# Reading a nanobody's interface with a Roadblock/LAMTOR2 domain

The target is a Roadblock/LAMTOR2 domain-containing protein from a Thermoprotei archaeon, and the binder is a nanobody (VHH).

Target sequence: MSSRYDQMKETLLKLIKDNPHIDFAEIVSTDGLPIISSIDSPEEESKIAAMAAAISGVAERFATELKKGKIDQVSLFADNGGVIIVSITPEAYLAVTFTAGAKLGLILHDINMTRRKLSEFMS

Starting nanobody: QVQLVETGGGLVQAGGSLRLSCAASGRIFEILAMAWFRQAPGTEREFVALITGDGRTHYADSVKGRFVISRDNDKNMAYLQMNSLKSEDTAIYYCGAHILVLDPSGKKPELKFYWGQGTQVTVSS

The two are predicted to dock like this:
Amino acid sequence: MSSRYDQMKETLLKLIKDNPHIDFAEIVSTDGLPIISSIDSPEEESKIAAMAAAISGVAERFATELKKGKIDQVSLFADNGGVIIVSITPEAYLAVTFTAGAKLGLILHDINMTRRKLSEFMS
Amino acid sequence: QVQLVETGGGLVQAGGSLRLSCAASGRIFEILAMAWFRQAPGTEREFVALITGDGRTHYADSVKGRFVISRDNDKNMAYLQMNSLKSEDTAIYYCGAHILVLDPSGKKPELKFYWGQGTQVTVSS
């Protein structure tokens, strides 16, 4: 019998399996705590959760100040890859990291499908 | 609908040990993560320890090697074993949890975060 925790972790693992450039996916709380992670690395889980919440918090304040409404997605693109953070519920984000060379349209499609599946488990 | 209750706090000599318990009750579908935080007077709550649904643990640097978090999923309990206590560990300790709660209508579970009311730990010299 598969727990909801196991079902959501399987969903994260499938995202990575289907997308070679995605190297990490995690469900994080808005308070910066890891909930479910695609890898078993406690230090990395905690770092990414804290950073994802901090970045999203600043982005939310920025969007509010500029009267753009609520944040749906934060995207970071750097020399060797990037990070995409999407809202699942008001309490949780999906944080995804990827390597350089990713086809952004493809990974965004799969990230959005993944957050919809996760939202069904949580709401 | 869900309540977290901490027990096990009290007064202890420096170098001693305490074990805190957190019991979750109510319309619980599944607890995804349980955590301990603490708050000293005049400060904000600080993270102490976290245990995920698959048993992975995370600790603040200030407690690594001295505190051990565990959980009993069948009883919806989390525990914090606190060893080698120092005066700086004096605080109110709060249990927190990410819980999928049952909707009264019997529909899909909803993720919520809950706090307990806290238990006082005082470490004397």
């Amino acid at each position: 019998m598969s727990s909801r925790y196991d079902q959501m972790k399987e969903t994260l693992l499938k995202l990575i399996k289907d997308n070679p450039h995605i190297d990490f996916a995690e469900i994080v709380s808005t308070d910066g705590l890891p909930i479910i992670s695609s890898i078993d690395s406690p230090e990395e889980e905690s770092k990414i959760a804290a950073m994802a919440a901090a970045i999203s918090g600043v982005a939310e304040r920025f969007a509010t100040e500029l009267k753009k409404g609520k944040i749906d997605q934060v995207s970071l693109f750097a020399d060797n890859g990037g990070v995409i953070i999407v809202s699942i519920t008001p309490e949780a984000y999906l944080a995804v990291t990827f390597t350089a060379g990713a086809k952004l349209g493809l990974i965004l499609h799969d990230i959005n499908m993944t957050r919809r599946k996760l939202s069904e488990f949580m709401s | 609908q869900v309540q977290l209750v901490e027990t096990g706090g009290g007064l202890v000599q420096a170098g001693g040990s305490l074990r805190l318990s957190c019991a979750a009750s109510g319309r619980i579908f599944e607890i995804l993560a349980m955590a301990w935080f603490r708050q000293a007077p005049g400060t904000e709550r600080e993270f102490v320890a976290l245990i995920t649904g698959d048993g992975r643990t995370h600790y603040a640097d200030s407690v690594k090697g001295r505190f051990v978090i565990s959980r009993d999923n069948d009883k919806n309990m989390a525990y914090l074993q606190m060893n080698s206590l120092k005066s700086e560990d004096t605080a109110i300790y709060y249990c927190g949890a990410h819980i999928l709660v049952l909707d009264p209508s019997g529909k899909k579970p909803e993720l919520k975060f809950y706090w307990g009311q806290g238990t006082q730990v005082t470490v004397s010299s």

The site includes the target's first helix (R4, Y5, M8, K9), a strand-and-loop patch (S29, L33, P34, I35), an acidic stretch from D40 to S46, E91 in a loop, and the C-terminal M122 and S123. Residues are numbered sequentially along each chain, without an antibody numbering scheme.

All structures and effects on binding here come from computer prediction, not from experiment. Each mutant is compared with the template, meaning the best design so far, and every change is made in the nanobody.

## 1. T57A

Problem: What happens when T57A shortens a CDR2 side chain?

Solution: The modelled interface improves, and T57A enters the template. Both threonine and alanine only graze target P42, while the binder's L50 shifts its contact from target P34 to L33. These contacts do not clearly explain the gain.

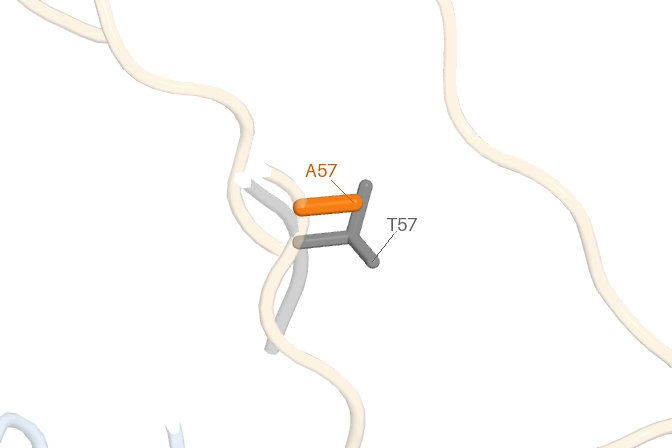
T57A, with the old side chain in gray and the new in orange; no target residue, which would be blue, is close enough to draw. Each close-up shows one of several predicted models, with close polar atoms joined by dashes; a bond that most other predictions lack is treated as absent in the text.

## 2. T52S

Problem: How does T52S, which removes a methyl group in CDR2, affect the design?

Solution: It is predicted to weaken binding, so T52 stays. Threonine rests against target Y5, whereas the serine mutant cannot be placed reliably. The methyl may help support the tyrosine ring.

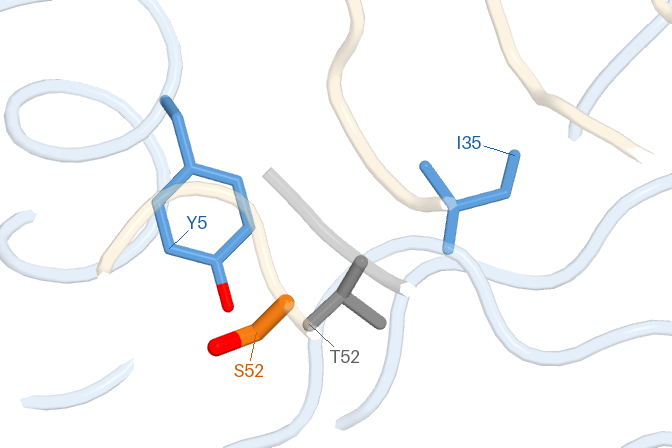
T52S beside target Y5 and I35.

## 3. F29E

Problem: What comes of trading a CDR1 ring for an acid with F29E?

Solution: Predicted binding is about the same, and the template keeps F29. Phenylalanine lies against target R4; glutamate keeps that contact and adds a salt bridge. The binder's E30 also gains a hydrogen bond to target S3, and its P109 reaches R4. New contacts do not always bring a net gain.

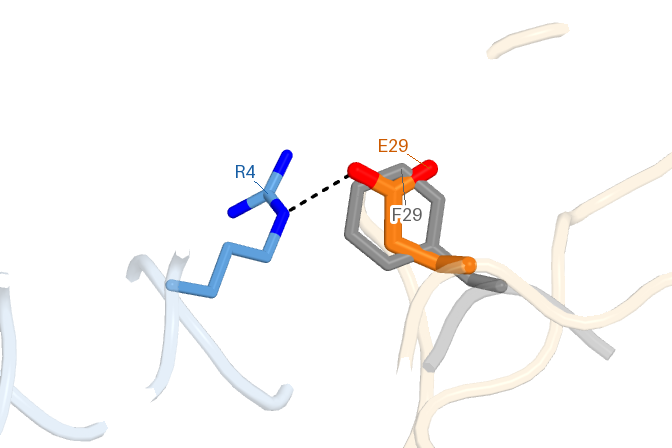
F29E beside target R4.

## 4. L32G

Problem: What follows when L32G removes a CDR1 side chain?

Solution: The mutant is far less likely to bind, by the model, and is dropped. Leucine nestles against target Y5, M8 and I35, a largely hydrophobic patch. The glycine mutant has no dependable placement, but it would presumably leave this patch unfilled.

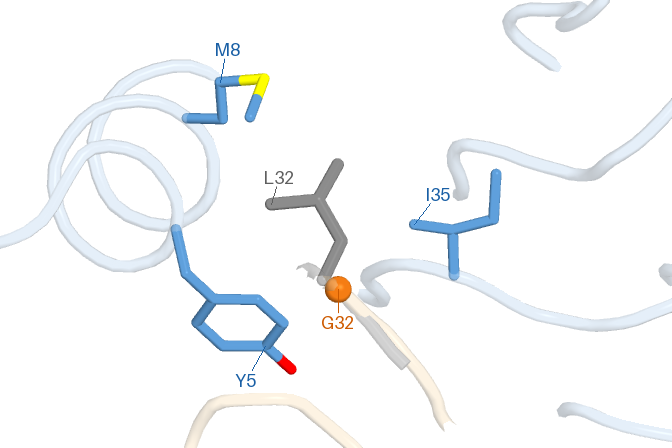
L32G, laid onto the earlier design's pose, with target Y5, M8 and I35.

## 5. L32W

Problem: And what if L32W puts a large aromatic ring there?

Solution: The modelled interface deteriorates sharply, so L32 stays. Leucine's fit against target Y5, M8 and I35 gives way to an uncertain binding position. Tryptophan is hydrophobic too, but probably too bulky for the space.

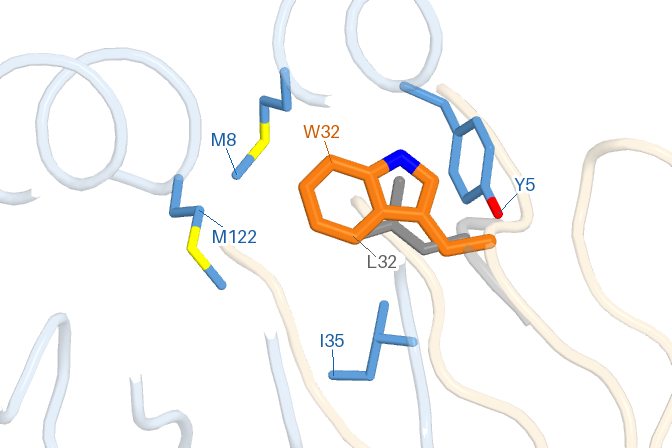
L32W among target Y5, M8, I35 and M122.

## 6. D54F

Problem: How does the design fare with D54F in CDR2?

Solution: The change is predicted to impair binding severely and is discarded. Aspartate lies against target Y5, hydrogen-bonds to it and forms a salt bridge with K9. Phenylalanine's side chain can make neither polar interaction, a likely reason why the model finds no convincing arrangement.

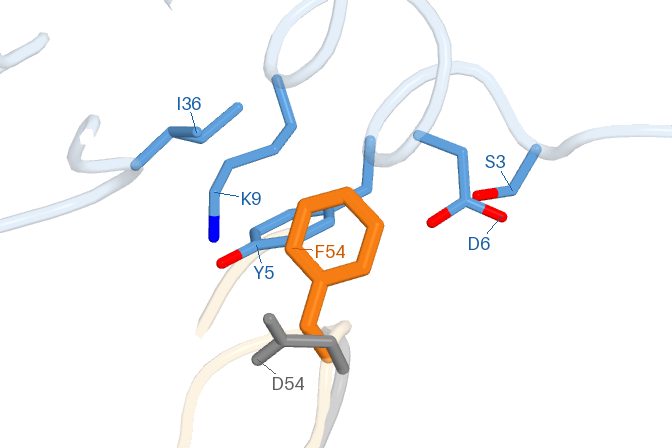
D54F, laid onto the earlier design's pose, near target Y5, D6 and K9.

## 7. P109V

Problem: What does P109V do in CDR3?

Solution: It is predicted to strengthen binding and joins T57A in the template. Proline makes a backbone hydrogen bond with target S123; valine instead leans on M122 and S123. The binder's L111 loses its backbone hydrogen bond to M122. Nonpolar contact with the target's C-terminus, or a freer backbone, may outweigh the lost bonds.

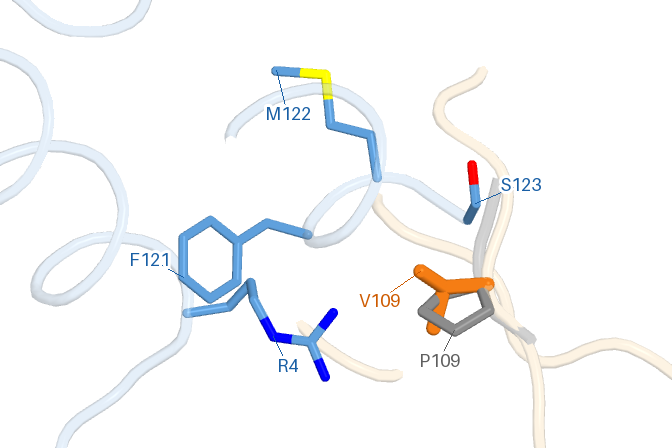
P109V near target R4, F121, M122 and S123.

## 8. D54Q

Problem: What is the effect of D54Q, a polar but neutral replacement?

Solution: The mutant is less likely to bind, by the model, so D54 stays. Glutamine still touches target Y5 and hydrogen-bonds to D6, but the hydrogen bond to Y5 and the salt bridge with K9 are gone. Renewed contact between the binder's L111 and target M122 does not make up the difference. Together with D54F, this suggests that the negative charge matters.

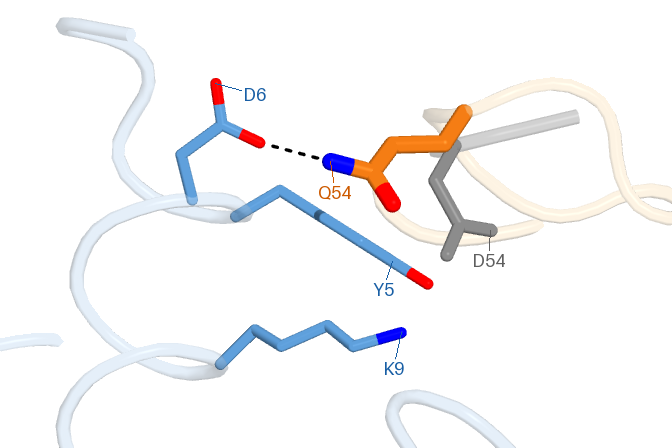
D54Q near target Y5, D6 and K9.

## 9. L111I

Problem: What happens when L111I swaps a CDR3 leucine for its isomer?

Solution: Binding is predicted to weaken greatly, and the template keeps L111. Leucine sits against target E91, while the isoleucine mutant's position is unresolved. Branching closer to the backbone may disturb the loop, though no contacts are available to confirm this.

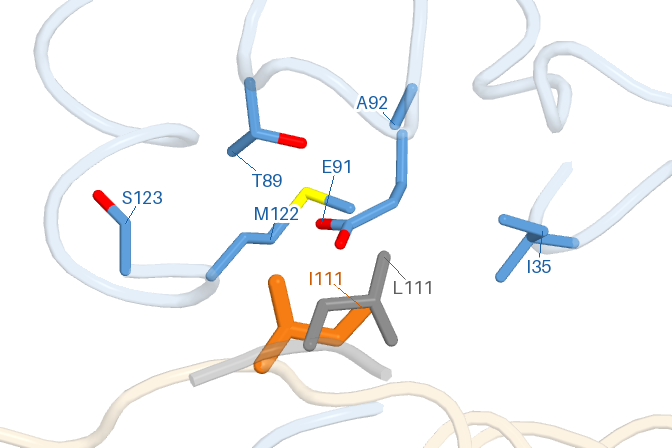
L111I near target T89, E91, A92 and M122.

## 10. T52I

Problem: How does T52I, which exchanges a hydroxyl for an ethyl group, turn out?

Solution: The modelled interface deteriorates, and T52 stays. Threonine's contact with target Y5 gives way to glancing approaches to Y5, P34, I35 and E45. The binder's L50 also loses target L33. Since serine is unfavorable too, the position seems to need threonine's particular size and shape.

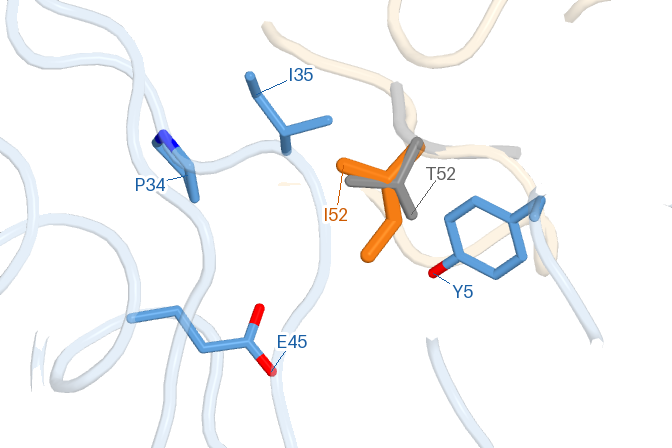
T52I among target Y5, P34, I35 and E45.

## 11. G53R

Problem: What results from adding a long, charged side chain to CDR2 with G53R?

Solution: The change is predicted to improve binding, and the template becomes G53R/T57A/P109V. Glycine hardly reaches target Y5, whereas arginine lies against it. No salt bridge appears, so covering the ring is the likelier benefit. Elsewhere, the binder's L111 regains its packing and backbone hydrogen bond with target M122, while its V109 leaves S123.

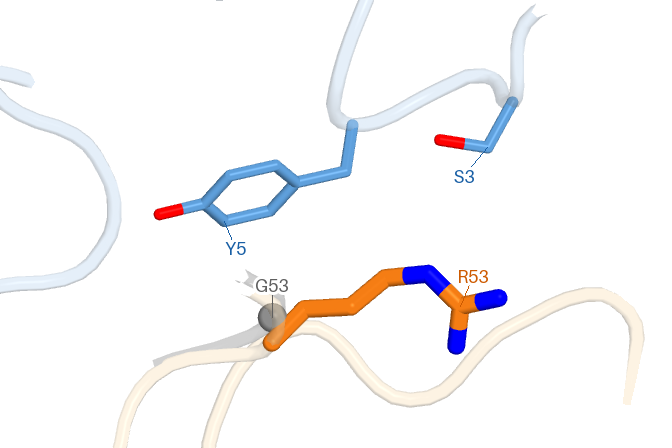
G53R near target S3 and Y5.

## 12. L32I

Problem: What does L32I, a change of shape at equal size, do in CDR1?

Solution: It is predicted to weaken binding and is not kept. Isoleucine preserves leucine's contacts with target Y5 and I35 but misses M8. The binder's E30 also loses its hydrogen bond to target S3, and its L111 leaves E91. Leucine's more distant branch point probably provides the reach to M8.

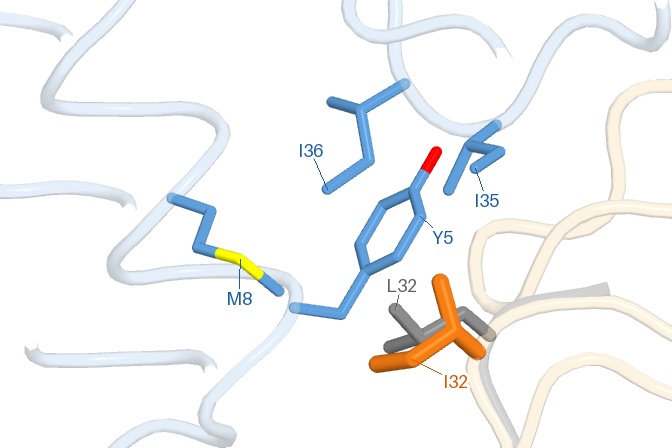
L32I among target Y5, M8, I35 and I36.

## 13. F29E

Problem: How does F29E behave in a template that now carries G53R and P109V?

Solution: The mutant is more likely to bind, by the model, so F29E is adopted. Phenylalanine's packing against target R4 is replaced by a salt bridge. The binder's E30, T52 and V109 gain contact with target Y5, I35 and R4 respectively, although its L111 lets go of M122. The same bridge formed in mutant 3 without benefit, so its value apparently depends on the surrounding residues.

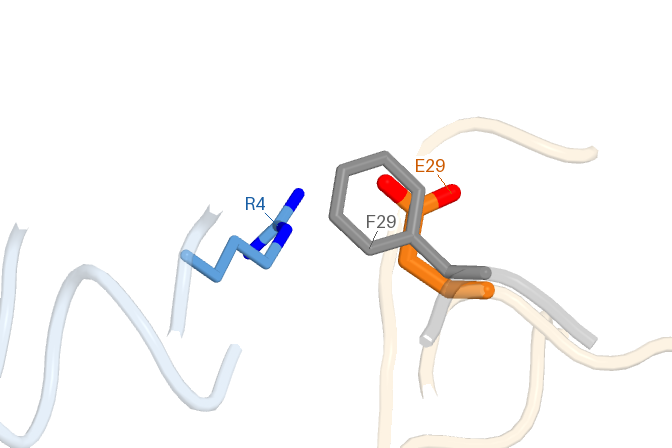
F29E next to target R4.

## 14. T52I

Problem: What does T52I do in the current template?

Solution: The modelled interface deteriorates markedly, and T52 remains. Threonine now contacts both target Y5 and I35, while isoleucine only skims Y5, P34 and I35. The binder's L50 gains target P34, to no avail. The penalty may exceed that of mutant 10 because threonine has more to lose here.

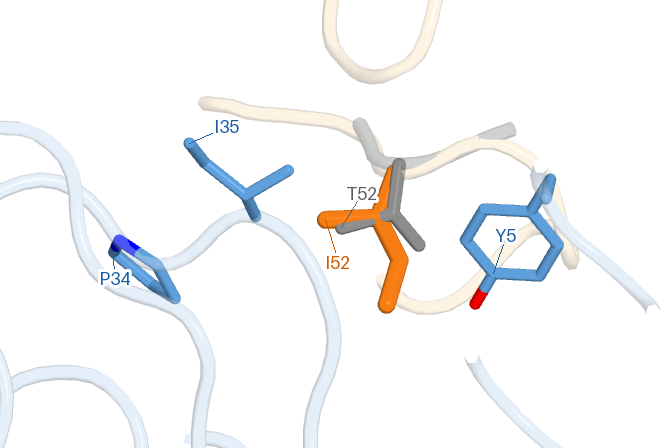
T52I near target Y5, P34 and I35.

## 15. L32I

Problem: And how does L32I fare with F29E present?

Solution: It is predicted to impair binding greatly, so L32 remains. Again isoleucine keeps target Y5 and I35 but loses M8, and the binder's L111 moves from target E91 to M122. The repeated loss of M8 supports the argument about reach, but does not explain the larger penalty.

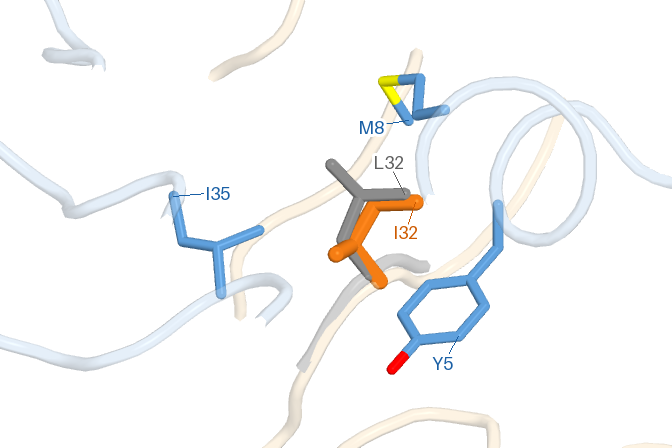
L32I beside target Y5, M8 and I35.

## 16. R53G

Problem: What happens when R53G restores the original glycine?

Solution: Binding is predicted to weaken, and R53 is retained. Arginine's contact with target Y5 shrinks to a faint touch, and the binder's T52 loses target I35. This reversal agrees with mutant 11: arginine contributes with or without F29E.

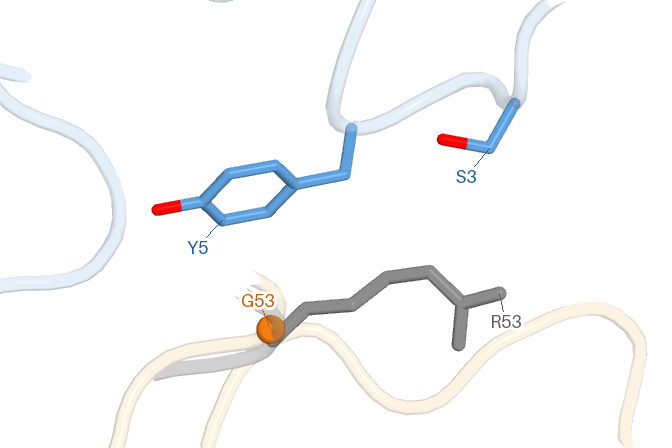
R53G near target S3 and Y5.

## 17. L100I

Problem: What is the effect of L100I in CDR3?

Solution: The mutant is less likely to bind, by the model, and is set aside. Leucine spans target R4 and M122, whereas isoleucine touches only R4. The binder's L111 picks up M122, evidently without compensating. As at position 32, isoleucine seems unable to match leucine's reach to a methionine.

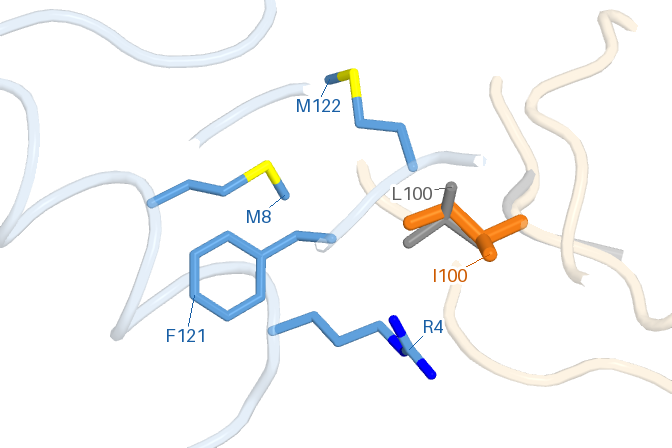
L100I among target R4, M8, F121 and M122.

## 18. L111S

Problem: What follows when L111S makes this CDR3 side chain small and polar?

Solution: The modelled interface deteriorates, so L111 stays. Leucine contacts target E91, while serine touches M122 instead. The binder's H98 shifts from target S29 to E91, and its F113 gains contact with L33 and a backbone hydrogen bond to E91. This rearrangement, together with L111I, suggests that leucine helps hold CDR3 in a favorable shape.

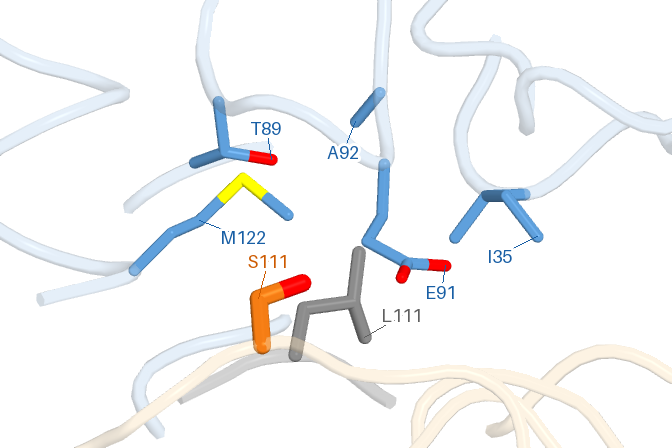
L111S near target I35, T89, E91, A92 and M122.

## The resulting design

The best design is F29E/G53R/T57A/P109V. By the model, it is far more likely to bind than the starting nanobody, and its interface is predicted with confidence.

Final sequence: QVQLVETGGGLVQAGGSLRLSCAASGRIEEILAMAWFRQAPGTEREFVALITRDGRAHYADSVKGRFVISRDNDKNMAYLQMNSLKSEDTAIYYCGAHILVLDPSGKKVELKFYWGQGTQVTVSS

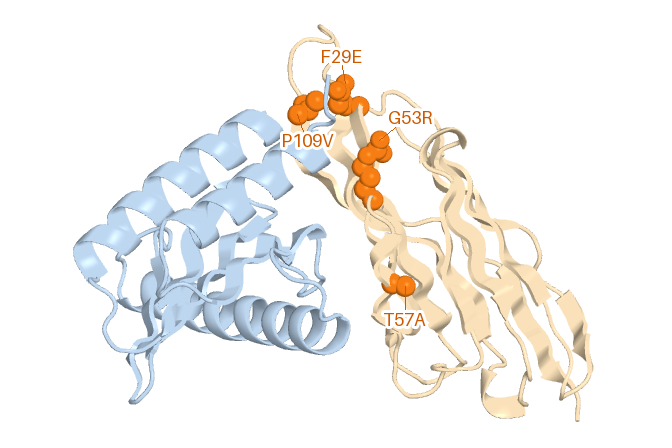
The whole final complex, with the target pale blue, the binder pale orange and the side chains that differ from the start as orange spheres.

## What this target wants from a binder

The predictions favor close cover of the target's first helix. Binder position 32 needs leucine to reach target Y5, M8 and I35 together. Threonine at 52 and arginine at 53 also rest against Y5, and aspartate at 54 bonds to both Y5 and K9. Glutamate at 29 pairs with target R4, though it helps only in the later template.

In CDR3, the model prefers leucine at 100 between target R4 and M122, valine at 109 against the C-terminus, and leucine at 111 beside E91. Alanine is favored over threonine at binder position 57, for unclear reasons.

Other modelled contacts go untested. The binder's E30 hydrogen-bonds to the start of the first helix, its F37, F47 and L50 surround target L33, and its R56 and H58 engage the acidic stretch.

The predictions argue against emptying or overfilling position 32, neutralizing 54, resizing 52, returning 53 to glycine, or putting serine at 111. They also warn against treating isoleucine as equivalent to leucine, since that swap is unfavorable at 32, 100 and 111.